The target was the arginine repressor C-terminal domain protein from Streptococcus sp. oral taxon 056.

Target sequence: MKLAEHTILDVSFLGNMINLKLVPGSTAVIKRQIVEAFAEEIFSIIADDDSILLILKDEKNLQAILKVIKNW

Starting antibody Fv, numbered sequentially along each chain: VH: QVQLQQSGPEDVKPGASVKISCKASGYTSPLTVSSWNWVKQSPGKGLEWLAHISEEGFTAYNPSLKSRATLTVDKSSSTVYLELRSLTSEDSSVYYCARVDFPLGGPPKYYWGQGTTVTVSS VL: DIVMTQTPSSLPVSLGDQASISCRSSQSLLSSLGNNAIEWYLQKPGQSPKLLIYKASNRASGVPDRFSGSGSGTDFTLKISRVEAEDLGIYYCFQFLSFPLTFGAGTKLELK

Modelled complex:
Amino acid sequence: MKLAEHTILDVSFLGNMINLKLVPGSTAVIKRQIVEAFAEEIFSIIADDDSILLILKDEKNLQAILKVIKNW
Amino acid sequence: QVQLQQSGPEDVKPGASVKISCKASGYTSPLTVSSWNWVKQSPGKGLEWLAHISEEGFTAYNPSLKSRATLTVDKSSSTVYLELRSLTSEDSSVYYCARVDFPLGGPPKYYWGQGTTVTVSS
Amino acid sequence: DIVMTQTPSSLPVSLGDQASISCRSSQSLLSSLGNNAIEWYLQKPGQSPKLLIYKASNRASGVPDRFSGSGSGTDFTLKISRVEAEDLGIYYCFQFLSFPLTFGAGTKLELK
Repeated sequence: MKLAEHTILDVSFLGNMINLKLVPGSTAVIKRQIVEAFAEEIFSIIADDDSILLILKDEKNLQAILKVIKNW
Repeated sequence: QVQLQQSGPEDVKPGASVKISCKASGYTSPLTVSSWNWVKQSPGKGLEWLAHISEEGFTAYNPSLKSRATLTVDKSSSTVYLELRSLTSEDSSVYYCARVDFPLGGPPKYYWGQGTTVTVSS
Repeated sequence: DIVMTQTPSSLPVSLGDQASISCRSSQSLLSSLGNNAIEWYLQKPGQSPKLLIYKASNRASGVPDRFSGSGSGTDFTLKISRVEAEDLGIYYCFQFLSFPLTFGAGTKLELK
């Protein structure tokens, strides 16, 4: 609950891709949590200063993964 | 708690460069991610965000700097540097460093330095 | 760039008055998680800025309850229910939704 509430500004998705807009400078902490929780589901993850692009191996898990991330 | 200590005042001539430091001391919990910002305040004017550097080294600069600024961080000394080049009288201001800590537990924590006065006089 | 339009620029008050400061953003600051990417700062004379309000309506630690923030999307208000001498200074709103990060121009709260 606590981390996402303070860091995630926007969430969007397309197919098997999730785009997160983040508080500037918080991407490293969110990326670390994503990798720890979903290593087996991730095809690729790319981060910059205020965003993360998460590409999943299978889009059918997308909504479940989003729900977990939003509740961090 | 973290305290931010900035370098002392600078008196320089137009065209010169200045490098301002901001050193963090005190306790930071394990696995905390930090980011840094520089904020300018000209006499009789408000606050202007200048630049940002993340723990991973990503930078963002206000276009108003016209590529005259460089941020660097020395992680071993917990010190961030702002270098400003090709100074004009419009750069005469107080420069603040600010730091945001993103701990694993709890809300972000905010810290400000005391400010560094830069005076550019012809 | 997101423009933060802050009004008024100067707010003369007597101690004990209610004060109200407005900030409007050129784009919505509302996140998909229901939080607004706006903060309020007070800079007292001779001091560094200090955080008063985060996420539009949450008081920072140690901030008295006479300060309240409200609004969502593009319109935000900071209110002081009974102005005290230590409240004098310049108030800034600040957005951190997108680069470049931007402050409002400031509102000077001063005695009549």

All structures and binding outcomes here were computed, and none was measured in an experiment.

## Mutant 1

Heavy L31->S / light F96->Y left computed binding about the same. Neither the starting antibody nor this mutant could be placed reliably on the target, so there were no contacts to interpret. The start remained the parent sequence.

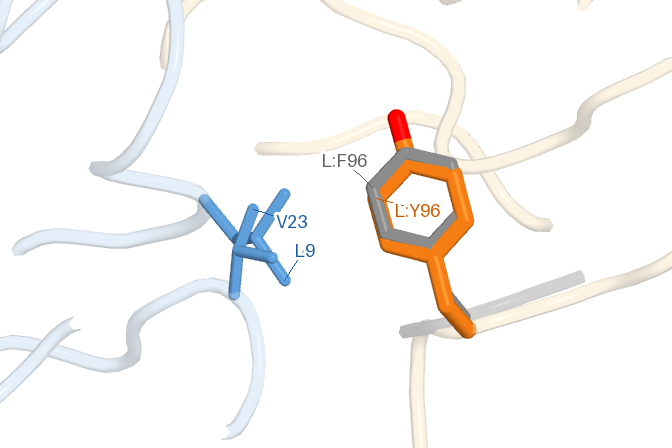
Light F96->Y near target L9 and V23, with the old side chain gray, the new one orange and target residues blue. Only one of the repeated predictions is pictured each time, with dashes for its possible hydrogen bonds; a bond that most other predictions lack is treated as absent in the text.

## Mutant 2

With heavy E56->L / heavy T59->R / heavy F102->Y / light A37->D, computed binding went down. The edits spanned CDR-H2, H3 and L1, but the binding geometry was still too uncertain to explain the loss. All four were dropped.

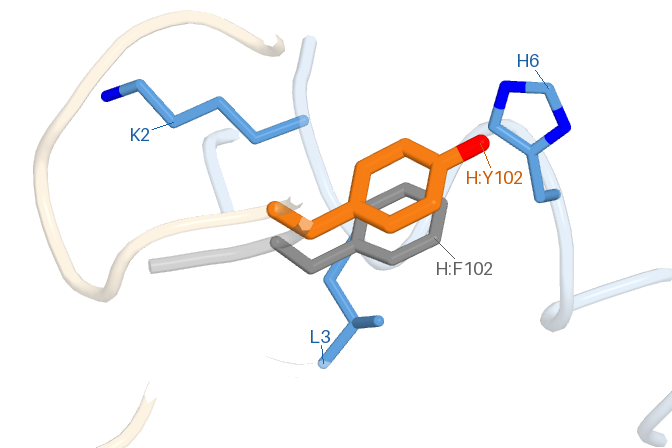
Heavy F102->Y near target K2, L3 and H6, with the old binder overlaid on the new pose.

## Mutant 3

Heavy E56->L / heavy P108->K / light S32->R / light L97->F also lowered computed binding and was discarded. Again no trustworthy complex emerged. Although this mutant shared heavy E56->L with the previous one, that edit was not isolated in either.

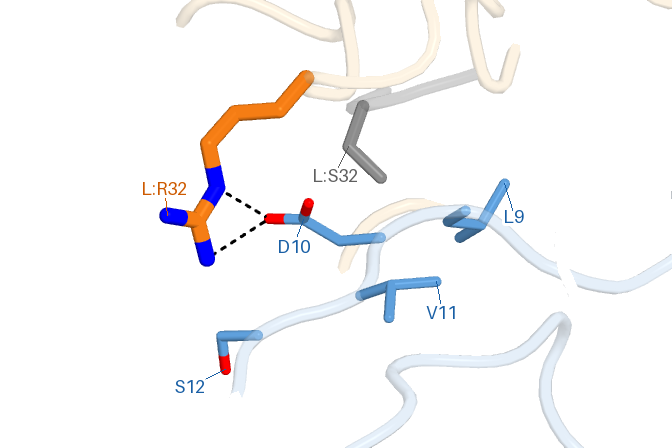
Light S32->R beside target L9, D10, V11 and S12.

## Mutant 4

Heavy V33->S / heavy L104->F / heavy G105->I / light F99->K sent computed binding up sharply, and a well-defined complex appeared. Light K99 in CDR-L3 formed salt bridges with target loop residues D49 and D50, which phenylalanine could not have done. Heavy S33 in CDR-H1 lay against target V29 and hydrogen-bonded to its backbone and to target R32. In CDR-H3, heavy F104 rested against target L3 and Q33, while heavy I105 only grazed target M1.

Charge pairing and hydrogen bonds plausibly helped fix the orientation, though no single edit could be credited. This became the parent sequence.

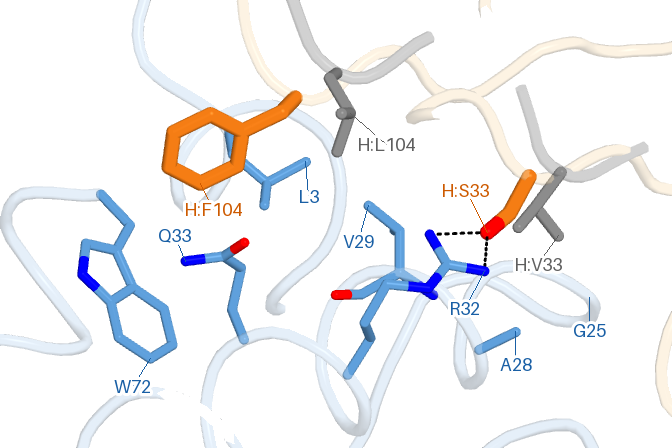
Heavy V33->S / heavy L104->F with target residues including L3, V29, R32 and Q33.

## Mutant 5

After heavy L31->S / heavy E56->D, computed binding went up, and both edits were kept. Heavy position 31 hydrogen-bonded to target R32 through its own backbone, so the bond survived the swap. The shorter heavy D56 in CDR-H2 made less contact with target A28, while heavy S54 gained contact with target G25. Smaller side chains may have let these loops settle more comfortably.

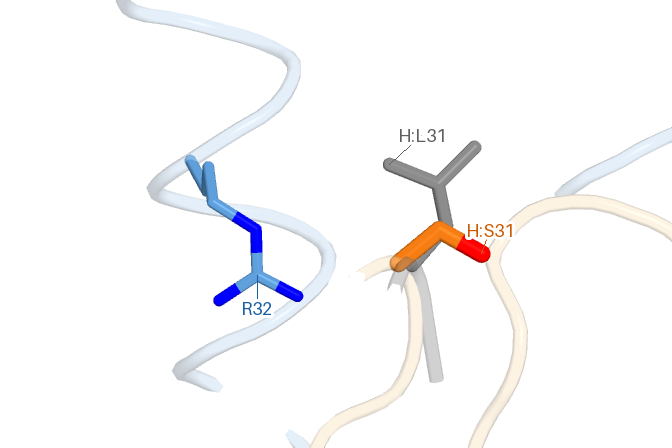
Heavy L31->S next to target R32.

## Mutant 6

Heavy S31->K / heavy F58->M / light S31->W / light F96->N drove computed binding far down, and none was retained. Heavy F58 had covered target A47, D48 and D49, whereas methionine missed D49. Light N96 only brushed target V23, where the ring had packed. Heavy F102 also traded target V23 for V29, and heavy S54 lost target G25.

Heavy K31 and light W31 preserved their contacts with target R32 and L9, respectively, so poorer packing around target V23 and D49 was a plausible cause.

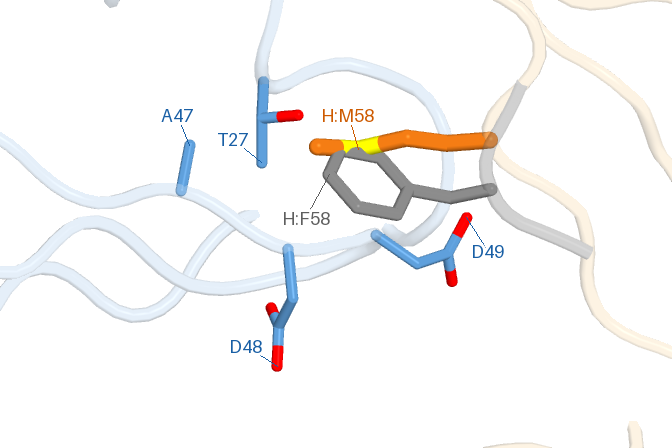
Heavy F58->M with target T27, A47, D48 and D49.

## Mutant 7

For heavy H52->Y / heavy P103->F / heavy G106->H / light N35->D, computed binding fell. Light N35 had hydrogen-bonded to the backbone of target E5, and aspartate instead put a negative charge near that glutamate, a likely repulsion. Heavy S33 also lost its bond to the target V29 backbone. Heavy Y52 kept the hydrogen bond to target D49, and the enlarged CDR-H3 residues still made only glancing contact. The parent sequence stood.

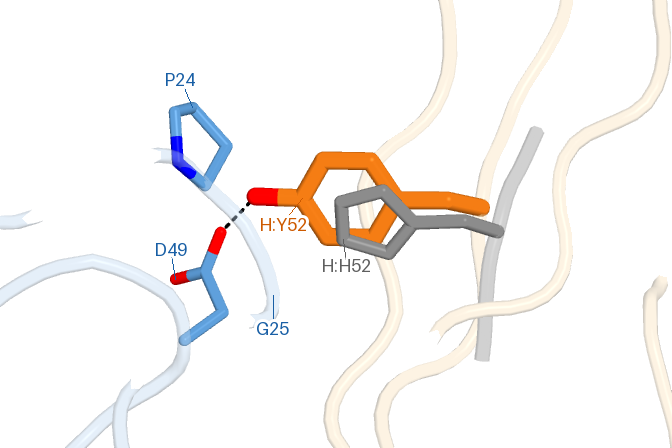
Heavy H52->Y beside target P24, G25 and D49.

## Mutant 8

Heavy F102->I / light K99->R brought computed binding down and was set aside. The heavy F102 ring had touched target T7, V23 and S26. Isoleucine exchanged target V23 for V29, and heavy S33 lost its bond to the V29 backbone. Light R99 preserved both salt bridges, so the contacts pointed toward the missing ring, although a cost from the bulkier arginine could not be excluded.

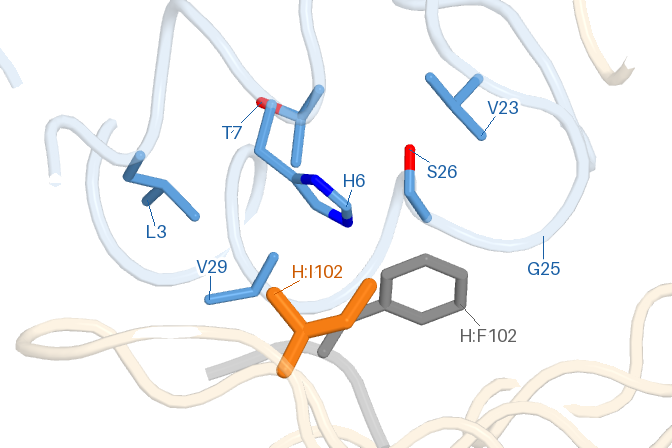
Heavy F102->I among target residues including T7, V23, S26 and V29.

## Mutant 9

With heavy S54->K / heavy P103->L, computed binding dropped steeply. Heavy K54 stayed against target G25 and added a hydrogen bond to target T27, while heavy L103, like the proline, scarcely reached target V29. However, heavy E55 lost its salt bridge to target R32, and heavy F58 lost target A47. The long, positive lysine may have disturbed CDR-H2, or removing proline may have loosened CDR-H3. Neither edit was kept.

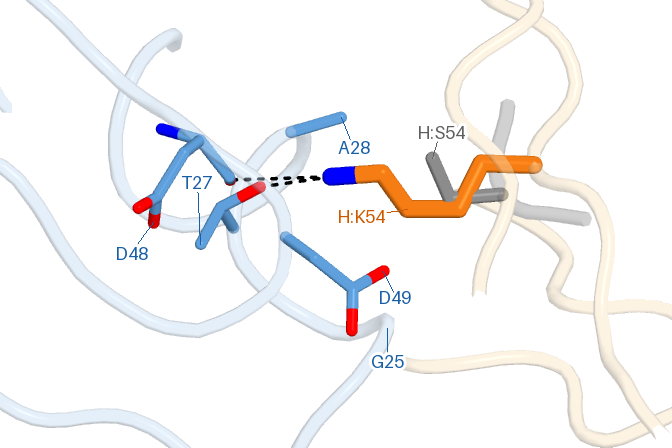
Heavy S54->K with target G25, T27, A28, D48 and D49.

## Mutant 10

Heavy S54->D / heavy F104->I raised computed binding and became the parent sequence. Heavy D54 sat against target G25, as serine had. Heavy F104 had contacted target L3, I30, Q33 and W72, whereas isoleucine touched M1 and Q33. Heavy F102 shifted from target T7 to V29, and light K99 added packing against target D49.

The edited residues' own contacts did not readily explain the gain. A smaller side chain at heavy 104 may have allowed a better fit elsewhere.

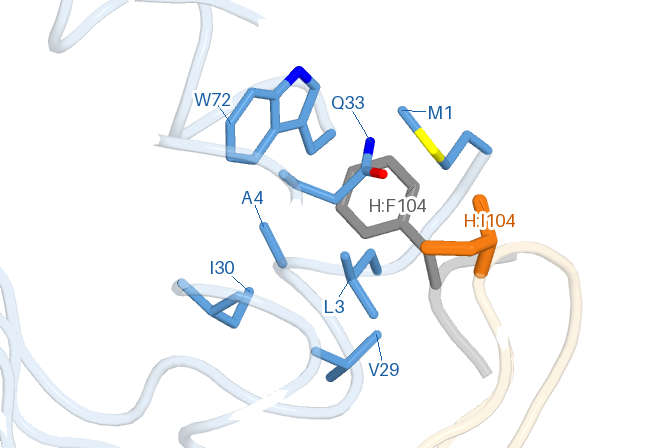
Heavy F104->I with target residues including M1, L3, I30, Q33 and W72.

## Mutant 11

Heavy F58->I / heavy F102->D took computed binding down, leaving the parent sequence in place. Heavy D102 hydrogen-bonded to target S26 but gave up the ring's packing across target V23, G25, S26 and V29. A carboxylate probably suited that largely nonpolar patch poorly, since shedding its water is costly. Heavy I58 also lost target A47, and heavy S33 and light N35 lost their bonds to the target backbone.

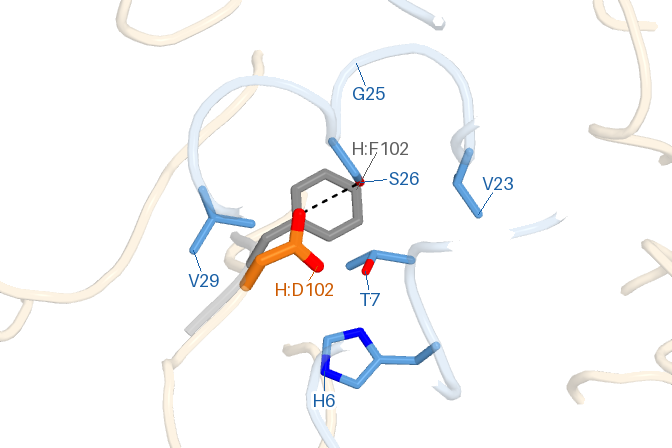
Heavy F102->D among target residues including V23, G25, S26 and V29.

## Mutant 12

Heavy T32->S / light F96->Y made little difference to computed binding and was not adopted. Either residue at heavy 32 only skimmed target R32. Light Y96 lay against target V23 just as phenylalanine had, suggesting that either ring could serve there.

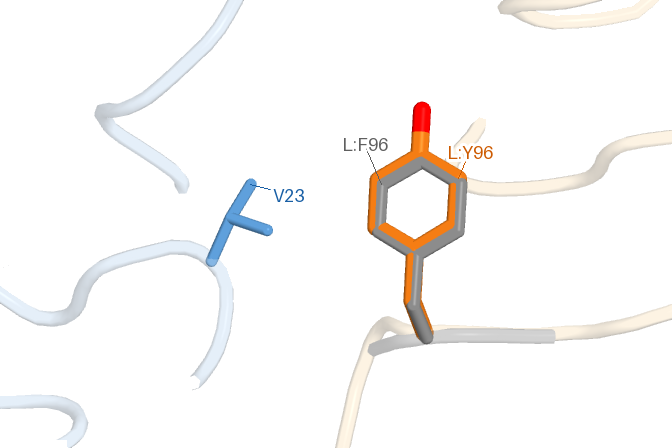
Light F96->Y next to target V23.

## Mutant 13

Under heavy S31->N / heavy F58->Q / heavy I104->V / light S32->T, computed binding held roughly steady, so the parent sequence stayed. Heavy N31 kept its backbone bond to target R32, and light T32 reproduced serine's hydrogen bonds to target L9 and D10. Heavy Q58 still covered target D48 and D49 and hydrogen-bonded to the A47 backbone, perhaps making up for the ring. Heavy V104 kept target Q33 but lost M1, which light Y54 picked up.

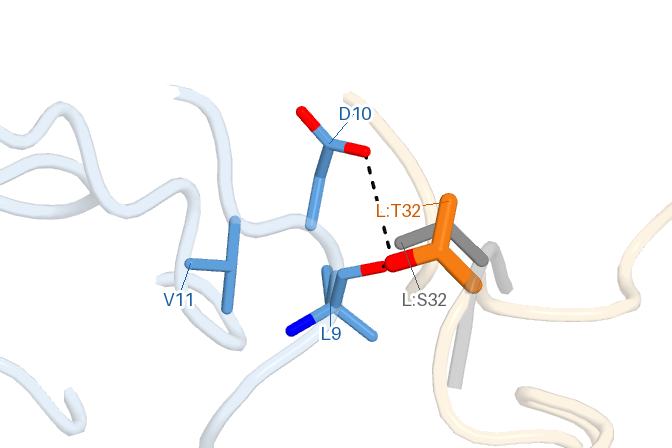
Light S32->T beside target L9, D10 and V11.

## Mutant 14

Heavy T32->S / heavy A60->S left computed binding essentially level and was not carried forward. Heavy 32 remained marginal. Heavy S60 turned a faint contact with target D49 into a hydrogen bond, but light K99 lost its packing there and light N35 lost its bond to target E5. These changes may have cancelled out.

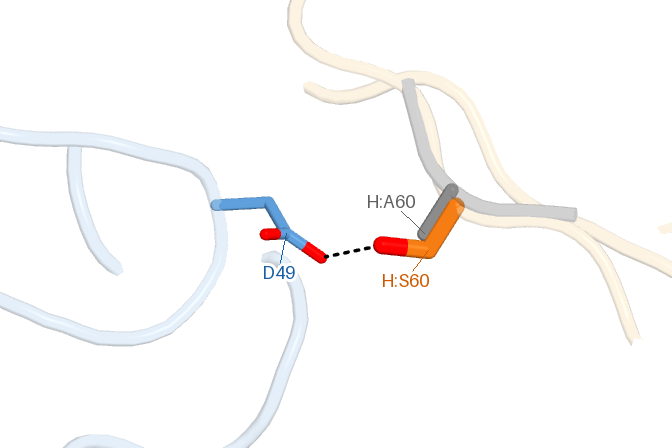
Heavy A60->S near target D49.

## Mutant 15

With heavy S35->G / light S98->K, computed binding went down, and both edits were dropped. Heavy S35 had nestled against target G25, which glycine hardly reached. Heavy D54 also lost target G25, heavy F102 lost V29 and light K99 lost P24, although heavy S33 gained a bond to the G25 backbone. Light 98 remained at the fringe of target K21. Looser packing seemed the likelier cause, though neighbouring positive charges might have contributed.

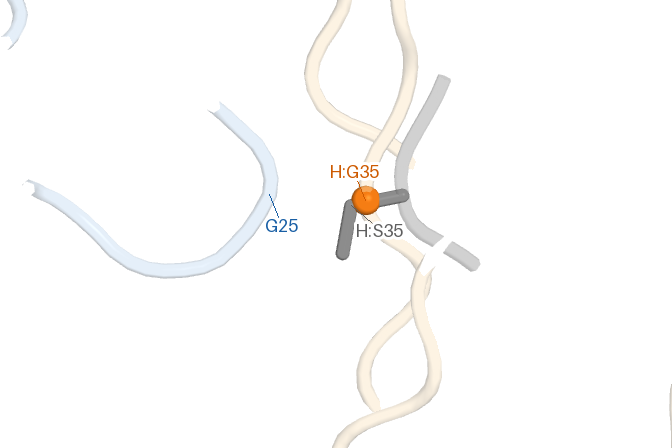
Heavy S35->G beside target G25.

## The final design

Mutant 10 was the best overall, with a confidently modelled interface and computed binding far above the start. Its net edits were heavy L31->S / heavy V33->S / heavy S54->D / heavy E56->D / heavy L104->I / heavy G105->I / light F99->K.

Final sequence: VH: QVQLQQSGPEDVKPGASVKISCKASGYTSPSTSSSWNWVKQSPGKGLEWLAHIDEDGFTAYNPSLKSRATLTVDKSSSTVYLELRSLTSEDSSVYYCARVDFPIIGPPKYYWGQGTTVTVSS VL: DIVMTQTPSSLPVSLGDQASISCRSSQSLLSSLGNNAIEWYLQKPGQSPKLLIYKASNRASGVPDRFSGSGSGTDFTLKISRVEAEDLGIYYCFQFLSKPLTFGAGTKLELK

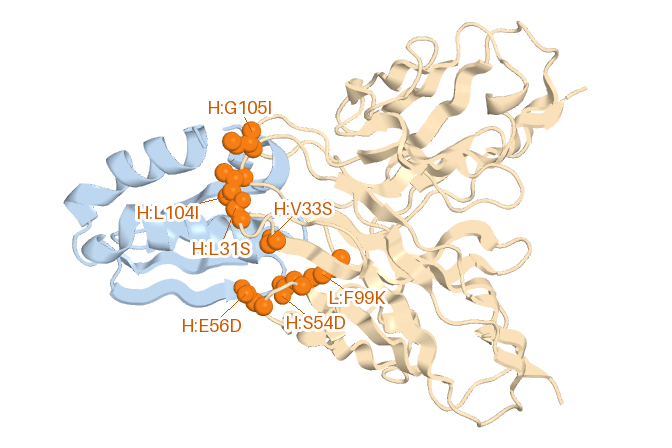
The whole final complex, with the target pale blue, the binder pale orange and side chains that differ from the start as orange spheres.

The predictions favored matching the target's charges: light K99 at target D49 and D50, heavy E55 at target R32, and light K55 at target E5. They also favored aromatic rings at heavy 102 and light 96 over target V23, and a medium aliphatic residue at heavy 104. Short polar side chains at heavy 33, 35 and 54 suited the target stretch from G25 to V29. Heavy H52 supplied a hydrogen bond to target D49, while phenylalanine or glutamine at heavy 58 spanned target A47 to D49. Serine or threonine at light 32 held target L9 and D10.

Because every mutant combined edits, the cautions are inferences. The predictions argued against an acid at light 35 beside target E5, lysine at heavy 54, glycine at heavy 35, and removing the rings that covered target V23.